The target is the damage-inducible protein DinB from the Bacteroidota/Chlorobiota group.

Target sequence: MKEHFLKLFEYNNWANNKILEIILKENDFPQIALKYFSHLLIAEKTWMVRIKSKEVPSNDFWPEISKNEFRELINKNINEYLELINNSNDKLFDEKIKYKTSKGIEFDSTLKDILTHISMHSMYHRGQVNTALRNSGLEPVNIDFITYTRI

Starting minibinder: QNFLSPEEYDEQKQMMKEMLLALAKVLGEDYFKFKSEEALDEFAKKAMEIFENPDFDDSFLELLQENR

The predicted pose of the binder on its target:
């Protein structure tokens, strides 16, 4: 299980960095795509705070983040997730983590369910980034998971 | 507002299904296993609807629990 989550989060980092490369090159990168990308990175950060049983500092899950802040946020998120996964095992992946939802409701989920959610959520919103790129006349970024598995 | 053409929607759903199958292979049949293509397709549709919700609701974790 550990090696699989390592591969998924290494893919997640690779895909996020591919999008960042375009953000830094394009003066006219679509604002709606920046909003989706900010959201998925903040969701990754928020879930790490919840995993550590800390209080989430803000209810703004759709912030405007400057281009200068994306690299640092990507790097901090992936470093914390890789550290967490490397220090985990099958028992810890099955342990329940208590957290509060965005609506303040107490809930619990296993660590493996939370990591699965983050992987799927980020992949979905990266798809929305690509849709926004296409709608603005820019080429979508090739971040297909199957393509990555062949590298 | 829905930015997805029918083709874009189908592409995103197919990517979601591929990732779900990859997760099922590694996490084991006890974690989640889709009993049919229709079950996988329906799960992917529900997941996309949940992730499109701007309220940042954790309903996907409930969906995961219901399908184990």
């Amino acid at each position: 299980m550990k090696e699989h989550f390592l591969k998924l989060f290494e893919y997640n980092n690779w895909a996020n960095n591919k999008i960042l490369e375009i953000i830094l090159k394009e003066n006219d990168f679509p604002q709606i795509a920046l909003k989706y990308f900010s959201h998925l990175l903040i969701a990754e950060k928020t879930w790490m705070v919840r995993i550590k049983s800390k209080e989430v500092p803000s209810n703004d899950f759709w912030p405007e983040i400057s281009k200068n802040e994306f690299r640092e946020l990507i790097n901090k998120n992936i470093n914390e997730y890789l550290e967490l996964i490397n220090n985990s095992n099958d028992k810890l992946f099955d342990e329940k983590i208590k957290y509060k939802t965005s609506k303040g409701i107490e809930f619990d989920s296993t660590l493996k369910d939370i990591l699965t959610h983050i992987s799927m959520h980020s992949m979905y919103h990266r798809g929305q980034v690509n849709t926004a790129l296409r709608n603005s006349g820019l080429e979508p970024v090739n971040i297909d998971f199957i393509t990555y598995t062949r590298i | 507002q829905n930015f997805l053409s029918p083709e874009e929607y189908d592409e995103q759903k197919q990517m979601m299904k591929e990732m779900l199958l990859a997760l099922a292979k590694v996490l084991g049949e006890d974690y989640f296993k889709f009993k049919s293509e229709e079950a996988l397709d329906e799960f992917a549709k529900k997941a996309m609807e949940i992730f499109e919700n701007p309220d940042f609701d954790d309903s996907f974790l409930e969906l995961l629990q219901e399908n184990r």

All structures and binding outcomes here come from computation, and none has been measured.

The first step makes two substitutions in the binder, M19->I and R68->E. M19, in helix 1, lies against the target's M120, M123 and F145, and the terminal R68 forms a salt bridge with the target's D113. Compared with the starting design, which serves as the template, the variant shows no change in predicted affinity. I19 keeps the methionines but loses F145, and E68 has no lasting partner. Neither lost contact seems essential, and the template stays.

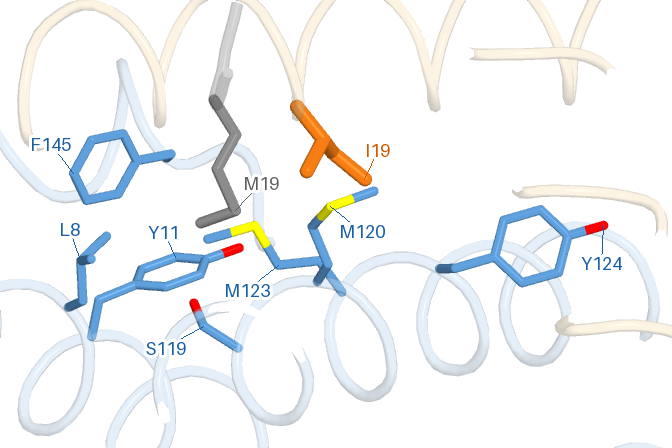
M19->I near the target's M120, M123 and F145, with the old side chain gray, the new one orange and target residues blue. Dashes in these pictures mark polar contacts in a single prediction; the text counts only contacts that most of the models share.

Q12->D replaces a helix 1 glutamine that rests on the target's G127. This does essentially nothing to modelled binding. D12 meets the target's Y124 and hydrogen-bonds to its T131, apparently an even trade.

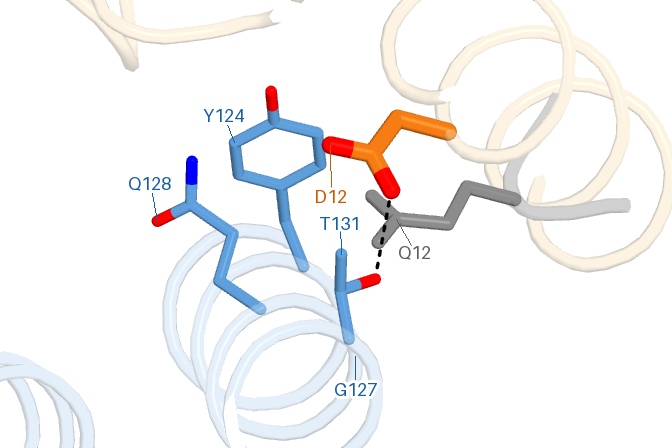
Q12->D with the target's Y124, G127, Q128 and T131.

Y31->I and F60->D remove two aromatic rings. The loop residue Y31 touches the target's K112 and hydrogen-bonds to D113 and T116, while F60, in helix 3, covers the target's H117 and M120. Predicted affinity is similar to the template's. I31 still reaches K112 and T116, without the hydrogen bonds, and D60 leaves the interface. The contacts do not explain why these losses cost so little.

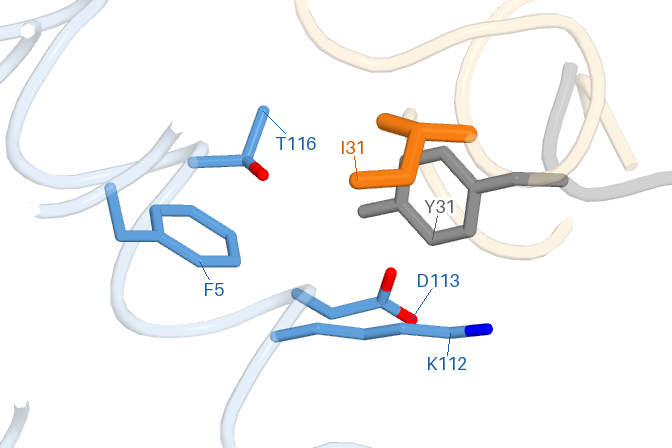
Y31->I beside the target's K112, D113 and T116.

Next come V26->I, where helix 1 meets the target's H4, and D55->N, at a loop position that grazes the target's S102. The binder carrying both shows no change in computed affinity. I26 stays on H4 and N55 only brushes the target's W62, so these conservative substitutions probably add little buried surface.

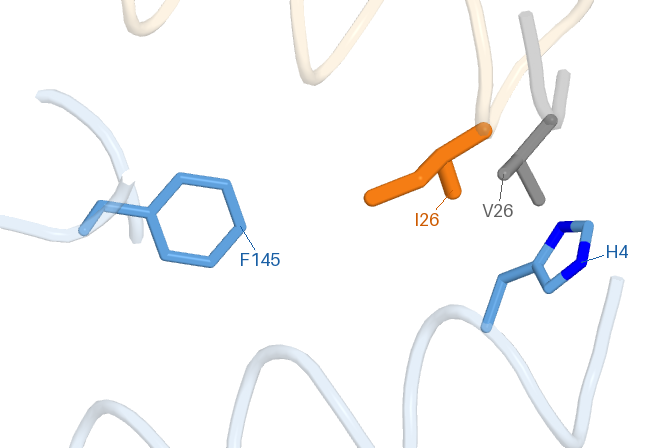
V26->I with the target's H4 and F145.

L61->F and L64->A both fall in helix 3. L61 sits among the target's W47, S109, D113, I114 and H117, and L64 touches D113 and T116. The pair leaves predicted binding essentially where it was. F61 keeps the leucine's partners, while A64 falls out of contact. The site around position 61 evidently has room for a ring, at least with a smaller neighbour.

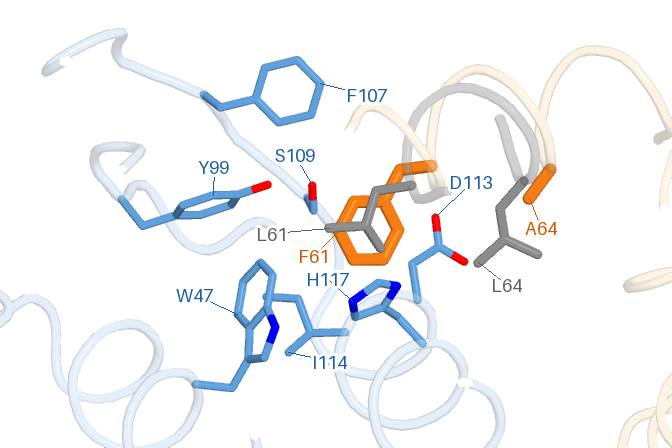
L61->F and L64->A near the target's W47, S109, D113, I114 and H117.

Also in helix 3, E62->R alters a residue lying on the target's F107, and Q65->M one that skims F107, D108 and D113. Modelled affinity is similar to the template's. Both new side chains rest on F107, and the tolerated charge reversal suggests that this contact depends little on charge.

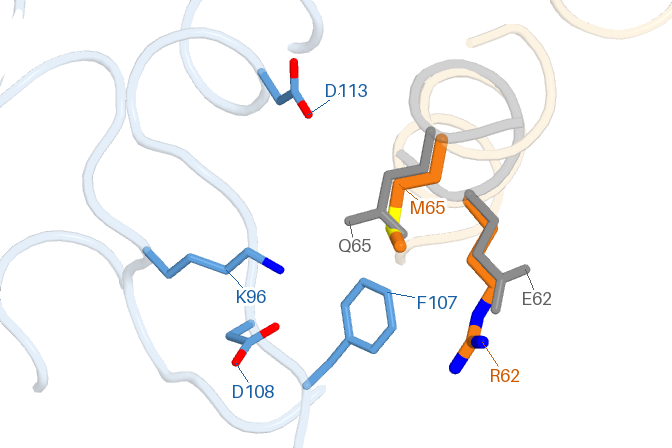
Q65->M and E62->R near the target's F107, D108 and D113.

D58->E lengthens a loop residue that touches the target's W47 and T101 and forms a salt bridge with its R50. The variant shows no change in predicted affinity. E58 gives up W47 and R50 and lies on the target's Y99 and T101, which may offset the lost bridge.

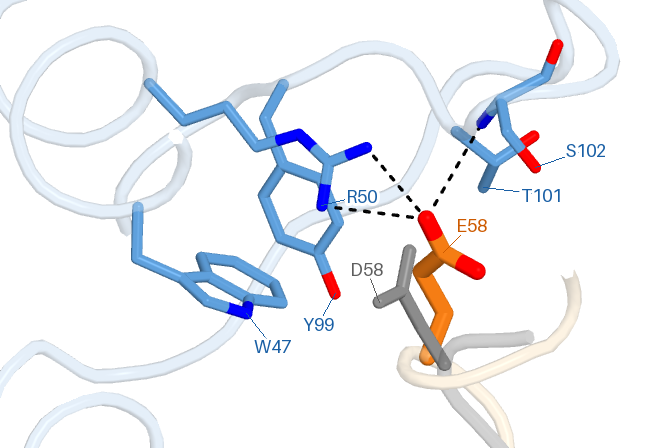
D58->E among the target's W47, R50, Y99 and T101.

E62->F puts a ring in place of the glutamate on the target's F107. The effect on computed binding is essentially nil. F62 finds no further partner, so aromatic character here seems to offer no advantage. The starting design remains the template.

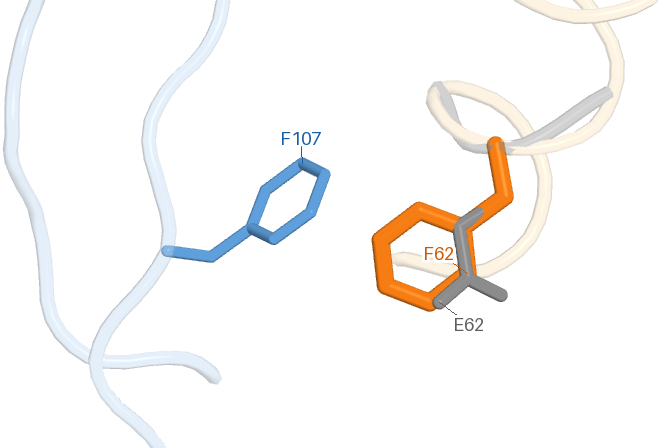
E62->F beside the target's F107.

L27->F enlarges a helix 1 residue that contacts the target's M1 and F5. Predicted affinity is higher than the template's. F27 keeps both partners and extends to the target's K112, while the binder's Q65 gains hydrogen bonds to the target's D108 backbone and S109. The ring probably fills this largely nonpolar site more fully than leucine. This variant becomes the template.

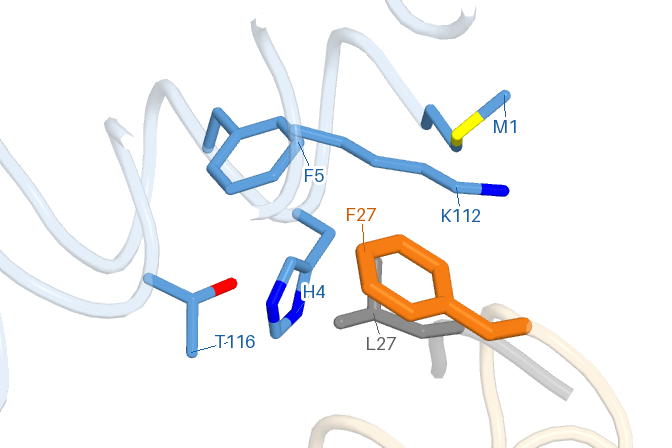
L27->F with the target's M1, H4, F5 and K112.

Q12->S is combined with E62->L. In this template Q12 lightly touches the target's M123, Y124 and G127, and E62 still lies on its F107. The binder carrying the pair shows a loss of predicted affinity. S12 makes no lasting contact, L62 stays on F107, and the binder's Q65 loses its hydrogen bonds. Since position 62 has accepted other residues, the short serine is the likelier cause, though it is not tested alone. Neither substitution is kept.

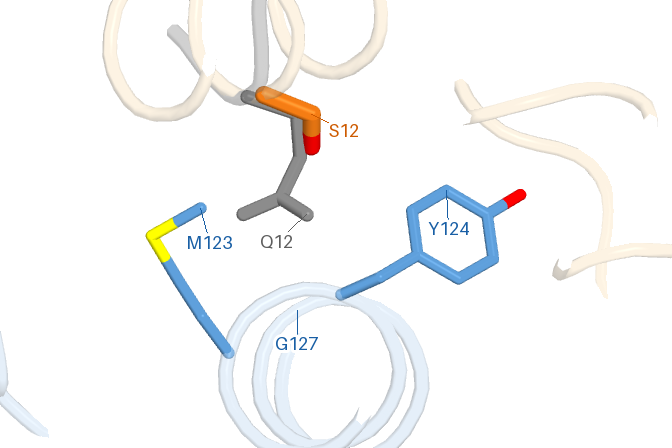
Q12->S near the target's M123, Y124 and G127.

E62->I places a branched hydrophobic residue where the glutamate meets the target's F107. It does essentially nothing to modelled binding, and the template stays. I62 holds the same contact, which again suggests a permissive position.

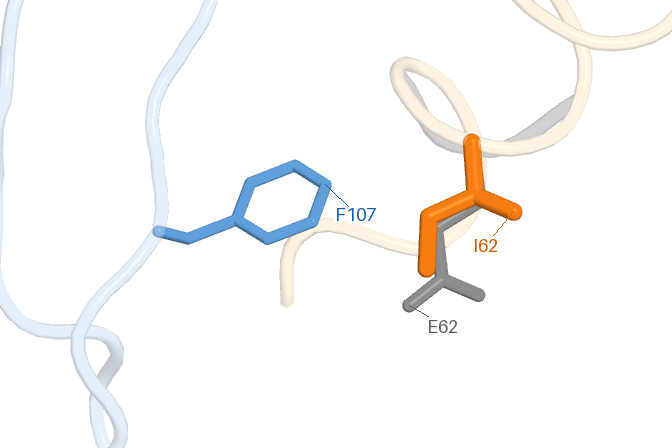
E62->I beside the target's F107.

L23->F changes a helix 1 leucine that now contacts the target's H4 and T116. Predicted affinity is similar to the template's. F23 adds the target's F5 and L8, but the binder's F27 loses the target's K112, so gains and losses may cancel. The substitution is not carried forward from this step.

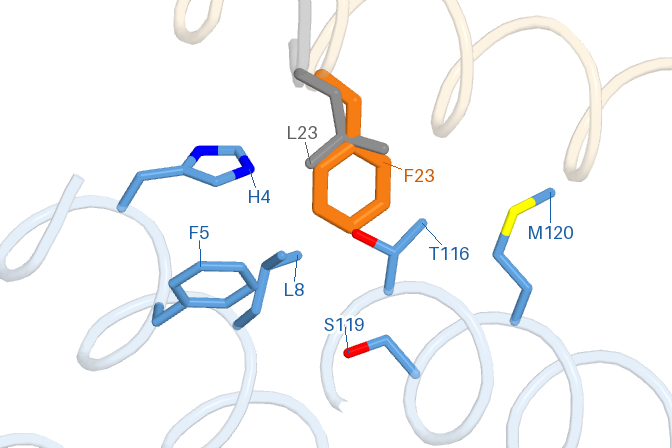
L23->F among the target's H4, F5, L8 and T116.

F3->W comes with F51->L. F3, in the N-terminal loop, grazes the target's T131, R134 and N135, and F51, in helix 2, lies across its M120, H121 and Y124. The variant shows a large loss of predicted affinity and is dropped. W3 rests on the target's I32, L51 no longer reaches M120, and the binder's E8 loses its bonds to the target's T131 and R134. Thinner packing at the centre, a displaced N-terminal segment, or both could be responsible.

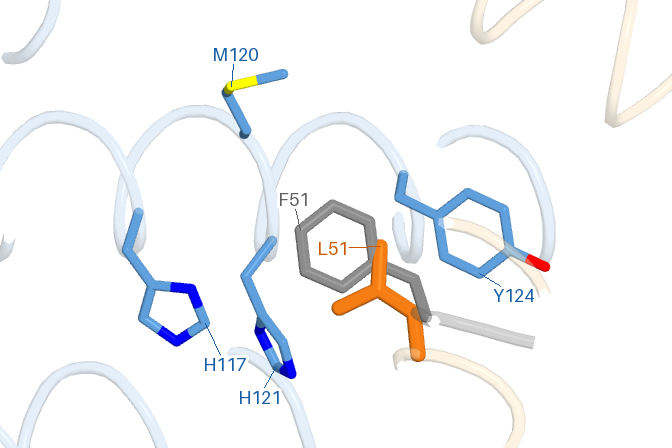
F51->L with the target's H117, M120, H121 and Y124.

N2->S and F56->D change two loop residues. N2 has no lasting partner, and F56 by now only skims the target's K103. Together they improve modelled binding. S2 brushes the target's Y124 and D56 makes no regular contact, but the binder's F3 settles against the target's Y36, Q128 and A132. The benefit is probably indirect, through that reseated ring, and cannot be assigned to either substitution. Both enter the template.

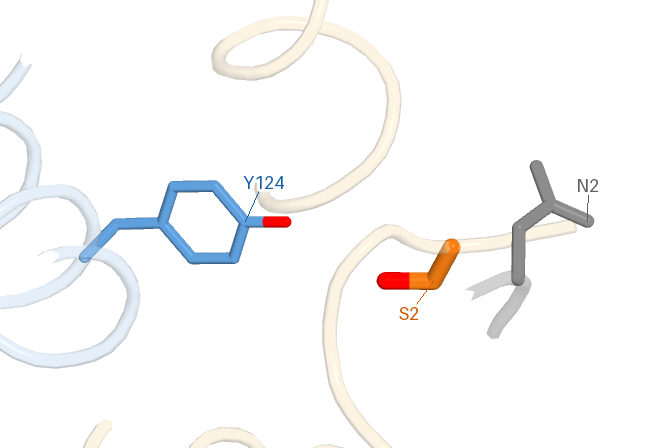
N2->S near the target's Y124.

D55->S alters a loop residue lightly touching the target's S102 and K103, and F60->M replaces the ring on its H117 and M120. Predicted affinity is far lower than the template's, and neither is kept. S55 loses contact and M60 keeps both partners, while the binder's distant F3 and L4 lose the target's Q128 and its E8 loses the hydrogen bond to T131. The binder may shift as a whole. Local contacts do not explain so large a drop, especially as an earlier template tolerated D55->N and F60->D.

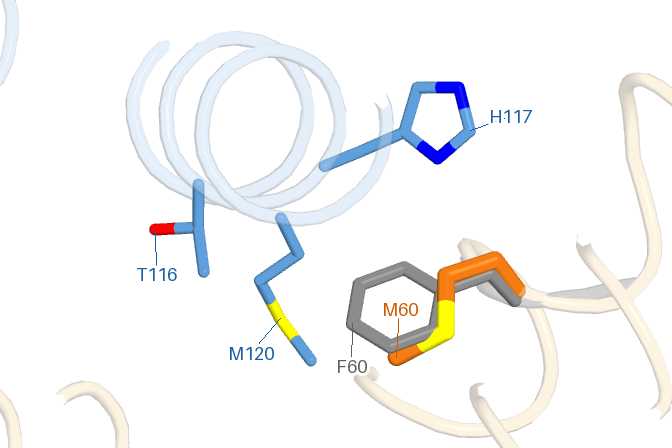
F60->M with the target's T116, H117 and M120.

M15->Q is paired with L23->F, both in helix 1. M15 lies on the target's M123, D144 and F145, and L23 on its H4 and T116. The binder carrying both shows a gain in predicted affinity and becomes the template. Q15 hydrogen-bonds to the backbone of the target's F145 and I146, which methionine cannot do in the same way, and F23 adds the target's F5, L8 and M120. L23->F alone was neutral earlier, which points toward the glutamine, but the template has since changed and the two may cooperate.

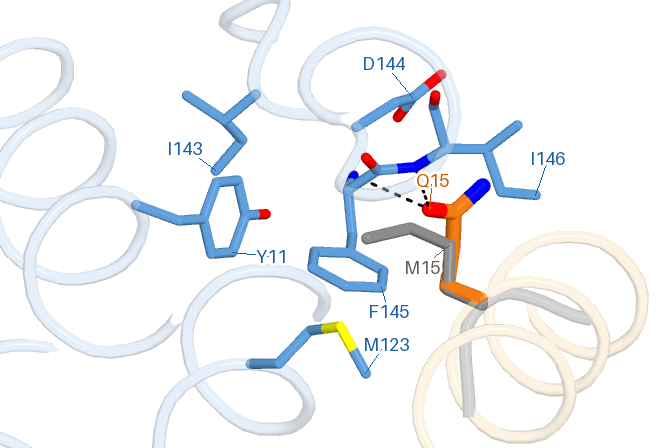
M15->Q with the target's M123, D144, F145 and I146.

The best design overall carries N2->S, M15->Q, L23->F, L27->F and F56->D. It is predicted to bind far better than the start, and its interface is modelled with confidence.

Final sequence: QSFLSPEEYDEQKQQMKEMLLAFAKVFGEDYFKFKSEEALDEFAKKAMEIFENPDDDDSFLELLQENR

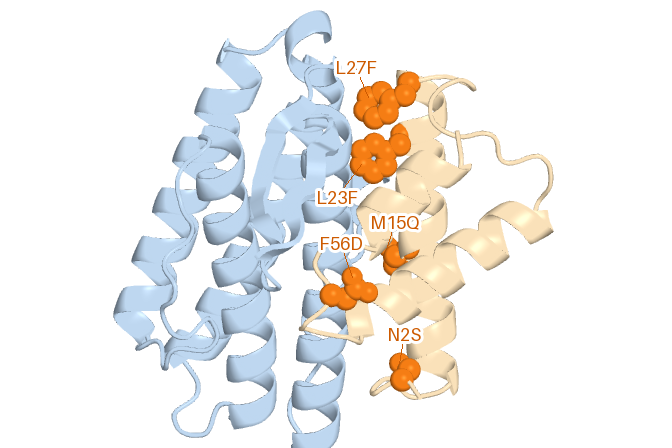
The final complex, with the target pale blue, the binder pale orange and side chains that differ from the start as orange spheres.

The predictions favor a broad hydrophobic face over the target's M120, M123 and Y124, supplied by the binder's M16, M19, L20, M48 and F51. They also favor phenylalanine at binder position 27, alongside F23, against the target's N-terminal helix, and the binder's F3 seated by the target's Y36 and A132. In helix 3, F60 covers the target's H117, and position 61 takes leucine or phenylalanine beside its W47.

Around this core, the best model uses polar side chains with specific partners. The binder's Q15 bonds to the target's F145 and I146 backbone, E8 to its T131 and R134, E52 to its Y124 and Q128, and D57 to its R50 and S102. Binder position 56 needs no ring, and varying position 62 brings no predicted gain. The combinations to avoid are F3->W with F51->L, D55->S with F60->M and, less severely, Q12->S with E62->L, with the individual cause unresolved in each pair.